# Side-chain swaps in a nanobody against mitochondrial thioredoxin

The target was mitochondrial thioredoxin from Archelosauria, a member of a family of small disulfide-reducing proteins.

Target sequence: MAQRLVLRRFLSISPQKLSVPLVSILSKVSAAPCYPRSLVPLTQITVPASIRTFSTTPVCRATFNIQDGSDFQDRVVNSQKPVVVDFHAQWCGPCKILGPRLEKMVAKQQGKVLMAKVDIDDHTDLAIEYEVSAVPTVLAMKNGDVVDKFVGIKDEDQLEAFLKKLIGA

Starting nanobody, 119 residues: QVQLVESGGGLVQAGGSLRLSCGASGTDEIPYEMGWYRQASGKQRELVASIKSSGIIEYADSVKGRFTISRDNAKNTVYLQMNSLKPEDTAVYYCKAIQLGDYPSSFYWGQGTQVTVSS

Here is the predicted structure of the unmutated complex.
């Protein structure tokens, strides 16, 4: 459907003439397309059994871990879709409850919102930049700007309201 | 509100020693973890050493055997004894404290203290 067409279109338009200086941003967005984790077949030619057990569950489609600062710039700040940013830590008990719950609620939005996971111990610069001093903290980001924020645990109804507000419903 | 105040930074020749102190104020609770991070010019802030309230200690590989972290729970203070200093240890050293909670857990940074190691 449109997700596969978007990936195909980005590959075909790389050399296009640019009246917009954001072509690299469009390419970056297309480079992180909606694939289930079972899409690893492109990189797992020699793993027959594990690939076959891959399900159609698209958990990794909308949720990803931030690797470094350029990853955050590309996948969050320059995102065409709204992004919820989950700041968490391994020592944070409440994060173990919120994280999976938020992932579940994001998955229900059918790709209208993305979820970026930021470990504050691996990305102290991001936590400092966004003034995060408690975990869990979730930022709602749209067009590179923080438009909403909460700290602590929310239940599913509260998370649904948070996401729908971000999406524009 | 928890405040962290670092002290003990300065200029020292290679092979020398410094002792950093960080006092935590604004809380009666002993932090779950206190530690030291450093940020060299143009680099990201990195862990140097940490100590949990349980006494569990962690060091970065680059400082093992040269740096020693300790804490005084009665004063809510953490110390970093830095021996055999190298020019590569030049950085701003930041104190961090973690306080666990149910909703949420909080962490705090100090303002930083400059350590400069001349060759």
């Amino acid at each position: 459907m449109a997700q596969r067409l978007v990936l195909r279109r980005f590959l075909s338009i790389s050399p296009q003439k640019l009246s917009v200086p954001l072509v690299s941003i469009l390419s970056k967005v297309s480079a992180a397309p909606c694939y289930p984790r079972s899409l690893v077949p492109l990189t797992q030619i020699t793993v027959p059994a594990s690939i076959r057990t891959f399900s159609t569950t698209p958990v990794c489609r909308a949720t990803f871990n931030i690797q470094d600062g350029s990853d955050f710039q590309d996948r969050v700040v320059n995102s065409q879709k709204p992004v919820v940013v989950d700041f968490h830590a391994q020592w944070c008990g409440p994060c173990k409850i919120l994280g999976p719950r938020l992932e579940k609620m994001v998955a229900k939005q059918q790709g209208k919102v993305l979820m970026a996971k930021v470990d504050i111990d691996d990305h102290t610069d991001l936590a400092i930049e966004y003034e995060v001093s408690a975990v869990p903290t979730v930022l709602a980001m749209k067009n590179g700007d923080v438009v909403d924020k909460f700290v602590g645990i929310k239940d599913e109804d509260q998370l649904e309201a948070f996401l729908k507000k971000l999406i524009g419903a | 509100q928890v405040q962290l105040v670092e002290s003990g930074g300065g200029l020292v020749q290679a092979g020398g020693s410094l002792r950093l102190s960080c006092g935590a104020s604004g809380t009666d609770e002993i932090p779950y973890e206190m530690g030291w991070y450093r940020q060299a010019s143009g680099k990201q802030r990195e862990l140097v050493a940490s100590i949990k309230s349980s006494g569990i200690i962690e060091y970065a590989d680059s400082v093992k055997g040269r740096f020693t972290i300790s804490r005084d729970n009665a004063k809510n203070t953490v110390y970093l004894q830095m021996n055999s200093l190298k020019p590569e240890d030049t950085a701003v050293y930041y104190c961090k404290a973690i306080q666990l909670g149910d909703y949420p857990s909080s962490f705090y940074w100090g303002q930083g203290t400059q350590v400069t190691v001349s060759s």

Numbering runs sequentially along each chain, not by an antibody scheme. All structures and outcomes here were computed, and none was measured.

The site comprised target loops bearing Trp91, Ile120, Asp121, Ser133 to Pro136, Gly152 and Ile153, together with Val151 on a strand and Pro94, Thr124, Asp125 and Ile128 on helices. The starting binder engaged it mainly through CDR3, whose Ile98, Leu100, Ser105 and Phe107 gathered around target Trp91. Each design was built on the incumbent, the best so far, and compared with it.

## 1. K52R and F107I

Pairing K52R in CDR2 with F107I in CDR3 gave a better predicted binder, which became the incumbent. Position 52 had no lasting target contact with either side chain. Ile107 gave up phenylalanine's reach to target Ala127 and Val132 but kept Trp91, Ile120, Ser133 and Ala134, including the backbone hydrogen bond to Ser133. Binder Tyr32 newly met Trp91, and binder Gln44 met Asp125. The smaller hydrophobe may have let the binder settle differently, though neither swap was tested alone.

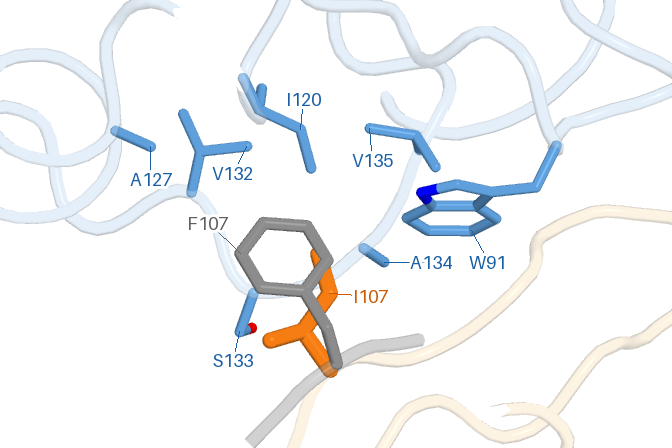
F107I among target Trp91, Ile120, Ala127 and Val132 to Val135, with the old side chain gray, the new one orange and the target's residues blue. The close-ups each come from a single predicted structure, whose polar contacts are dashed; the discussion ignores those that don't recur across predictions.

## 2. Y32M

With Y32M in CDR1, predicted affinity was much lower. Methionine still touched target Trp91, but the pose moved, and binder Leu100 and Ser105 both lost that tryptophan. A flexible chain probably supported this cluster less well than a flat ring.

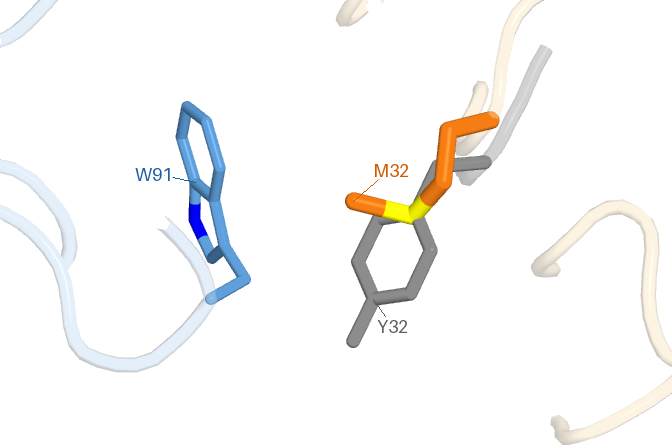
Y32M beside target Trp91.

## 3. I98T

The CDR3 swap I98T made a far poorer predicted binder. Ile98 had rested against target Trp91, and the variant could not be placed reliably. Threonine keeps the branching but is smaller and polar, so nonpolar cover for the indole ring likely mattered.

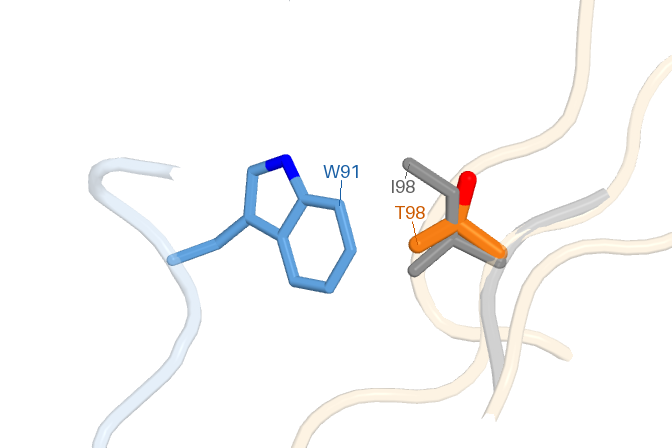
I98T near target Trp91, with the variant laid onto the earlier design's pose.

## 4. Y32K and S105G

Combining Y32K with S105G sharply lowered predicted affinity and left the pose uncertain. Both original residues had touched target Trp91, and Ser105 had also bonded to Val135, backbone to backbone. Lysine replaced a ring with a flexible, charged chain, while glycine may have loosened CDR3. Either could have been responsible.

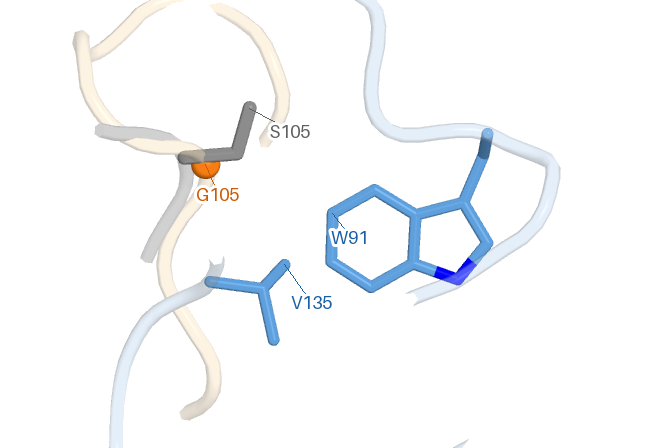
S105G with target Trp91 and Val135.

## 5. Y32W

Y32W produced a poorer predicted binder. Trp32 lay against target Trp91 just as tyrosine had, so the contacts did not explain the decline. The larger ring system may have fitted less comfortably.

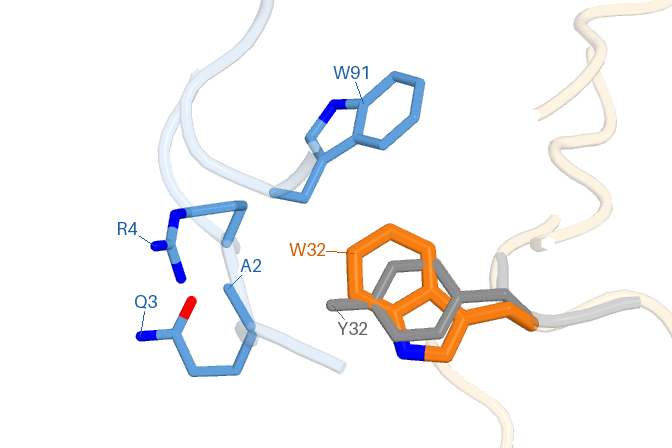
Y32W with target Trp91, Ala2, Gln3 and Arg4, with the old binder laid onto the new pose.

## 6. L100W and Y103P

Predicted affinity fell steeply with L100W and Y103P, both in CDR3. Leu100 had contacted target Trp91 and Tyr103 had contacted Ile153, but no dependable binding mode remained. Tryptophan could have crowded the interface, or proline, which restricts the backbone and lacks an amide hydrogen, could have distorted the loop.

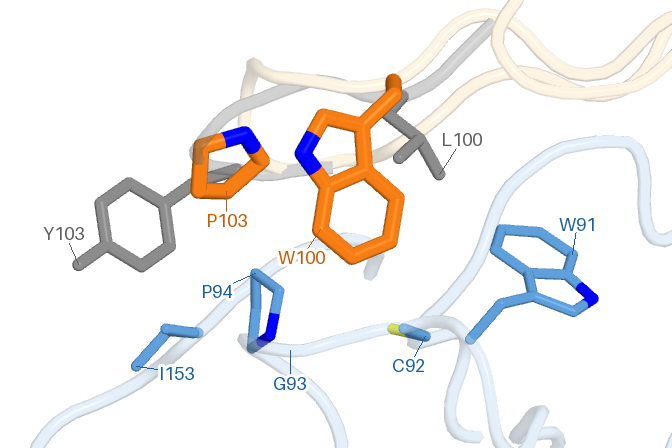
Y103P and L100W near target Trp91 to Pro94 and Ile153.

## 7. S105T and I107T

The design carrying S105T and I107T was a much poorer predicted binder, with no trustworthy pose. These CDR3 positions had held the backbone hydrogen bonds to target Val135 and Ser133. Branching at 105 may have disturbed that pairing, or a hydroxyl at 107 may have suited the nonpolar Trp91 and Ile120 badly.

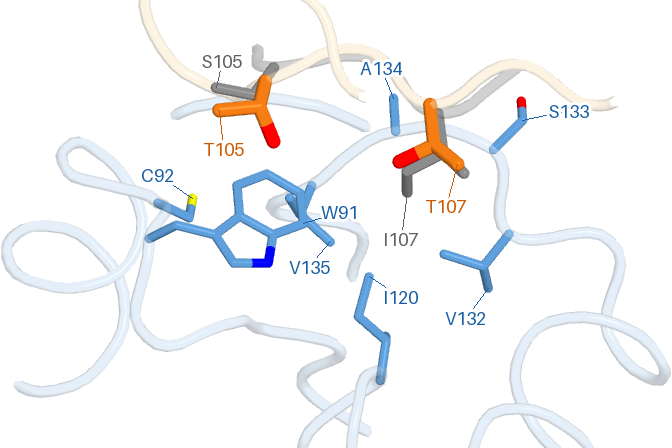
I107T and S105T near target Trp91, Ile120, Ser133 and Val135, with the variant laid onto the earlier design's pose.

## 8. P104Y

P104Y in CDR3 gave a far better predicted binder and became the incumbent, retaining K52R and F107I. Tyrosine met the same target residues as proline, Ala134 and Val151, so new partners did not account for the gain. Its broad ring may have covered these small nonpolar side chains more fully, or removing proline may have relaxed the loop.

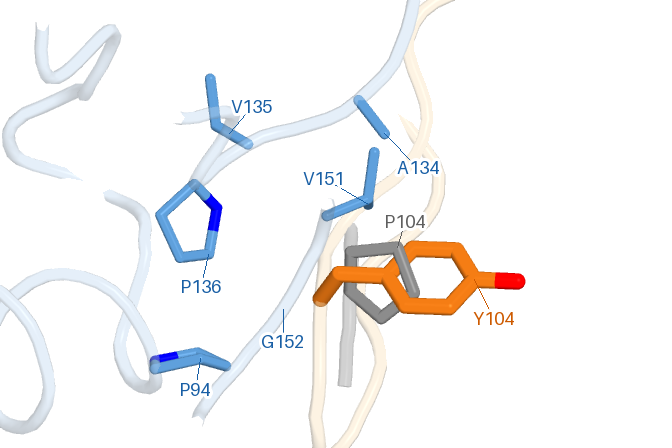
P104Y with target Pro94, Ala134 to Pro136, Val151 and Gly152.

## 9. I98L and I107S

With I98L and I107S, predicted affinity was far lower and the binder's placement was unresolved. In the incumbent, both isoleucines touched target Trp91, and Ile107 also reached Ile120 and Ser133 to Val135. Serine would leave much of that surface uncovered, a plausible cause, but leucine's different shape at 98 could also have contributed.

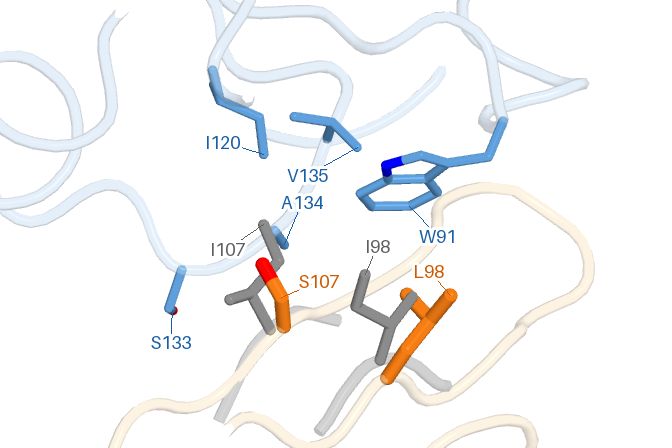
I107S and I98L with target Trp91, Ile120 and Ser133 to Val135.

## 10. S105Y

S105Y resulted in a much poorer predicted binder. Tyrosine kept serine's contact with target Trp91 and its backbone bond to Val135, and added Cys92 and Pro94, while binder Tyr104 gained Gly152. However, binder Tyr32 and Leu100 came away from Trp91, and the salt bridge from binder Lys96 to target Asp121 disappeared. The bulky ring seemingly won its new contacts by displacing established ones.

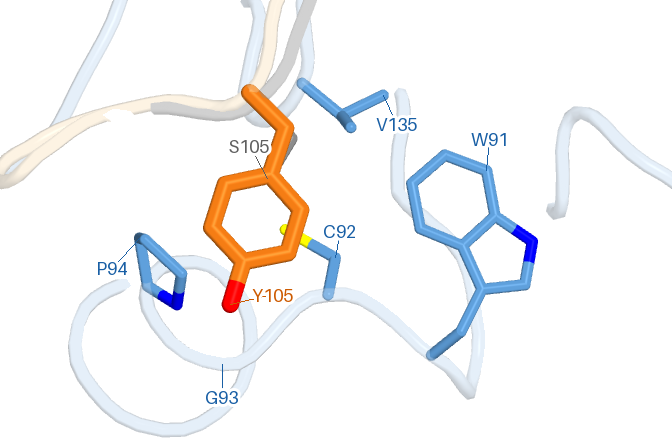
S105Y beside target Trp91 to Pro94 and Val135.

## 11. Y103F

Y103F left predicted affinity essentially unchanged, and the incumbent stayed. Position 103 now met target Ile153 through a hydrogen bond between backbones, which phenylalanine preserved. The tyrosine hydroxyl appeared dispensable.

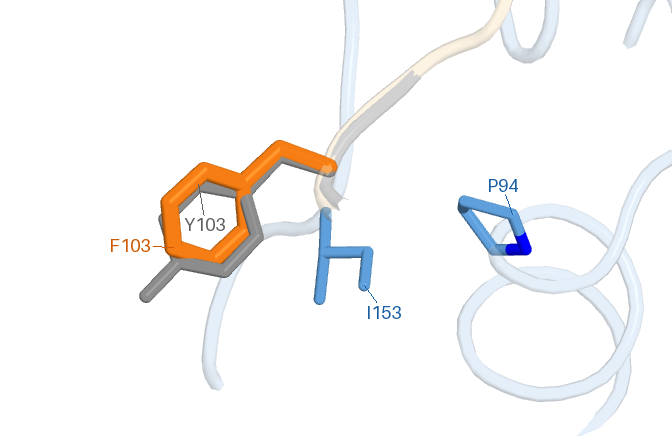
Y103F with target Pro94 and Ile153.

## 12. I98W and Y103L

Together, I98W and Y103L made a far poorer predicted binder whose position on the target was in doubt. Ile98 had touched target Trp91, and Tyr103 had bonded to the Ile153 backbone. Leucine could in principle keep that bond, which made crowding at 98 a reasonable suspect, although the ring at 103 may also have mattered.

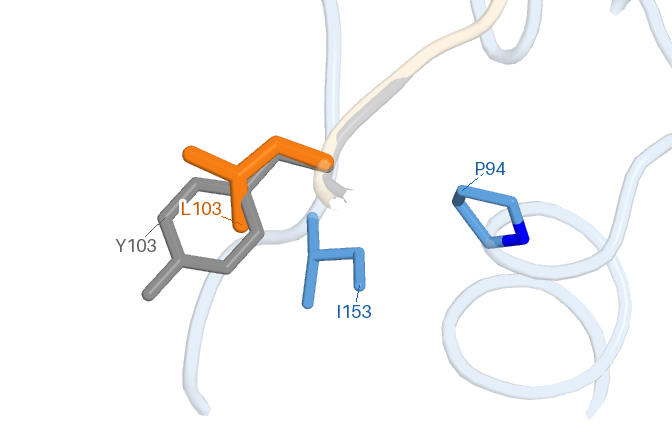
Y103L with target Pro94 and Ile153.

## 13. I56T and I107F

Predicted affinity was lower with I56T in CDR2 and the reversal I107F. Position 56 made no persistent target contact before or after. Phe107 kept the backbone bond to target Ser133 and most of isoleucine's neighbours, but traded Val135 for Val132. This agreed with design 1 in suggesting a preference for isoleucine, though a second swap again prevented firm attribution.

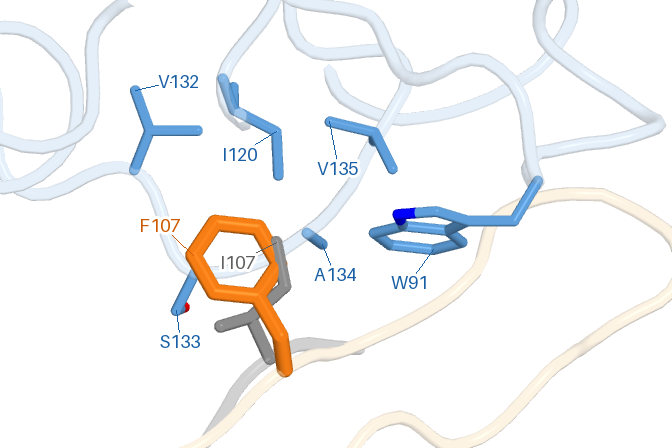
I107F among target Trp91, Ile120 and Val132 to Val135.

## 14. Y32F and K96Q

Y32F with K96Q in CDR3 was about as good a predicted binder as the incumbent, which was kept. Phenylalanine maintained the contact with target Trp91. Glutamine lost the salt bridge to Asp121, while binder framework Arg45 gained a backbone hydrogen bond to target Asp125. Neither the hydroxyl nor the bridge seemed essential, although gains and losses may have cancelled.

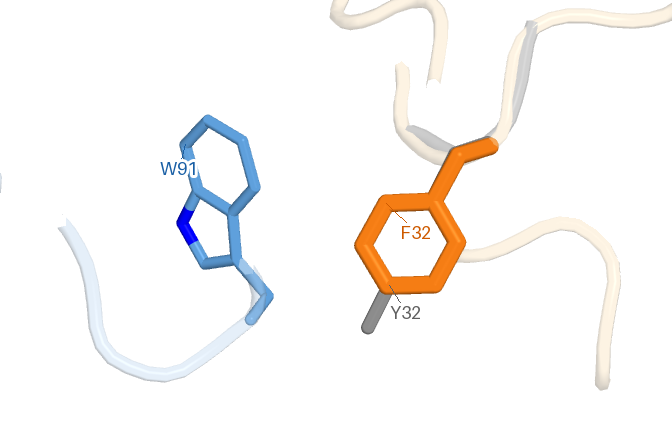
Y32F beside target Trp91.

## 15. Y32N and D102L

Y32N combined with D102L in CDR3 yielded a poorer predicted binder. Asparagine did not sustain tyrosine's contact with target Trp91, while position 102 only grazed Pro94 and Ile153 as either aspartate or leucine. Losing the ring was the likelier cause, but it was not isolated.

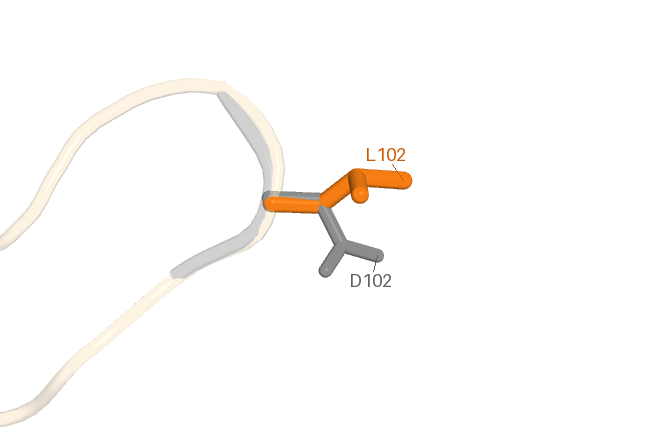
D102L, with no target residue close enough to be drawn.

## What this target wants from a binder

Design 8, carrying K52R, P104Y and F107I, was the best overall. It was a far better predicted binder than the starting nanobody, and its interface was modelled with confidence.

Final sequence: QVQLVESGGGLVQAGGSLRLSCGASGTDEIPYEMGWYRQASGKQRELVASIRSSGIIEYADSVKGRFTISRDNAKNTVYLQMNSLKPEDTAVYYCKAIQLGDYYSSIYWGQGTQVTVSS

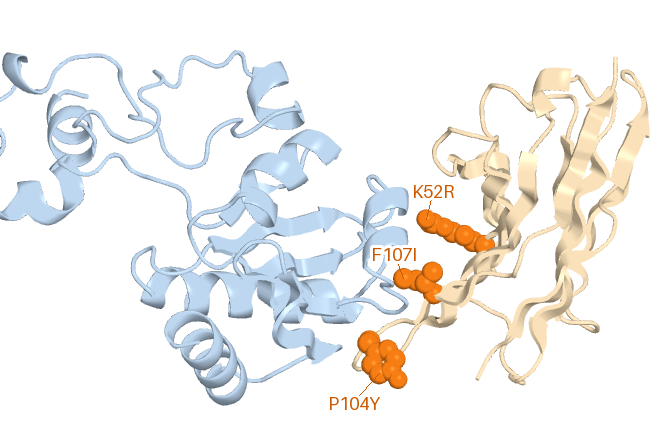
The final complex, with the target pale blue, the binder pale orange and the side chains that differ from the start as orange spheres.

The predictions favored a close-fitting, largely nonpolar cluster around target Trp91: tyrosine or phenylalanine at binder position 32, isoleucine at 98 and 107, leucine at 100 and a small serine at 105. Backbone hydrogen bonds from binder positions 103, 105 and 107 to target Ile153, Val135 and Ser133 aligned CDR3, with either tyrosine or phenylalanine tolerated at 103. The clearest single gain came from tyrosine at 104, over target Ala134 and Val151.

Binder framework residues Gln44, Arg45 and Trp109 added contacts with target Asp125, Ile128 and Thr124, respectively, while the Lys96 salt bridge appeared replaceable. The predictions disfavored methionine or tryptophan at 32, threonine at 98 and tyrosine at 105. Paired swaps suggested, less firmly, avoiding small polar residues at 107 and extra bulk at 98 or 100.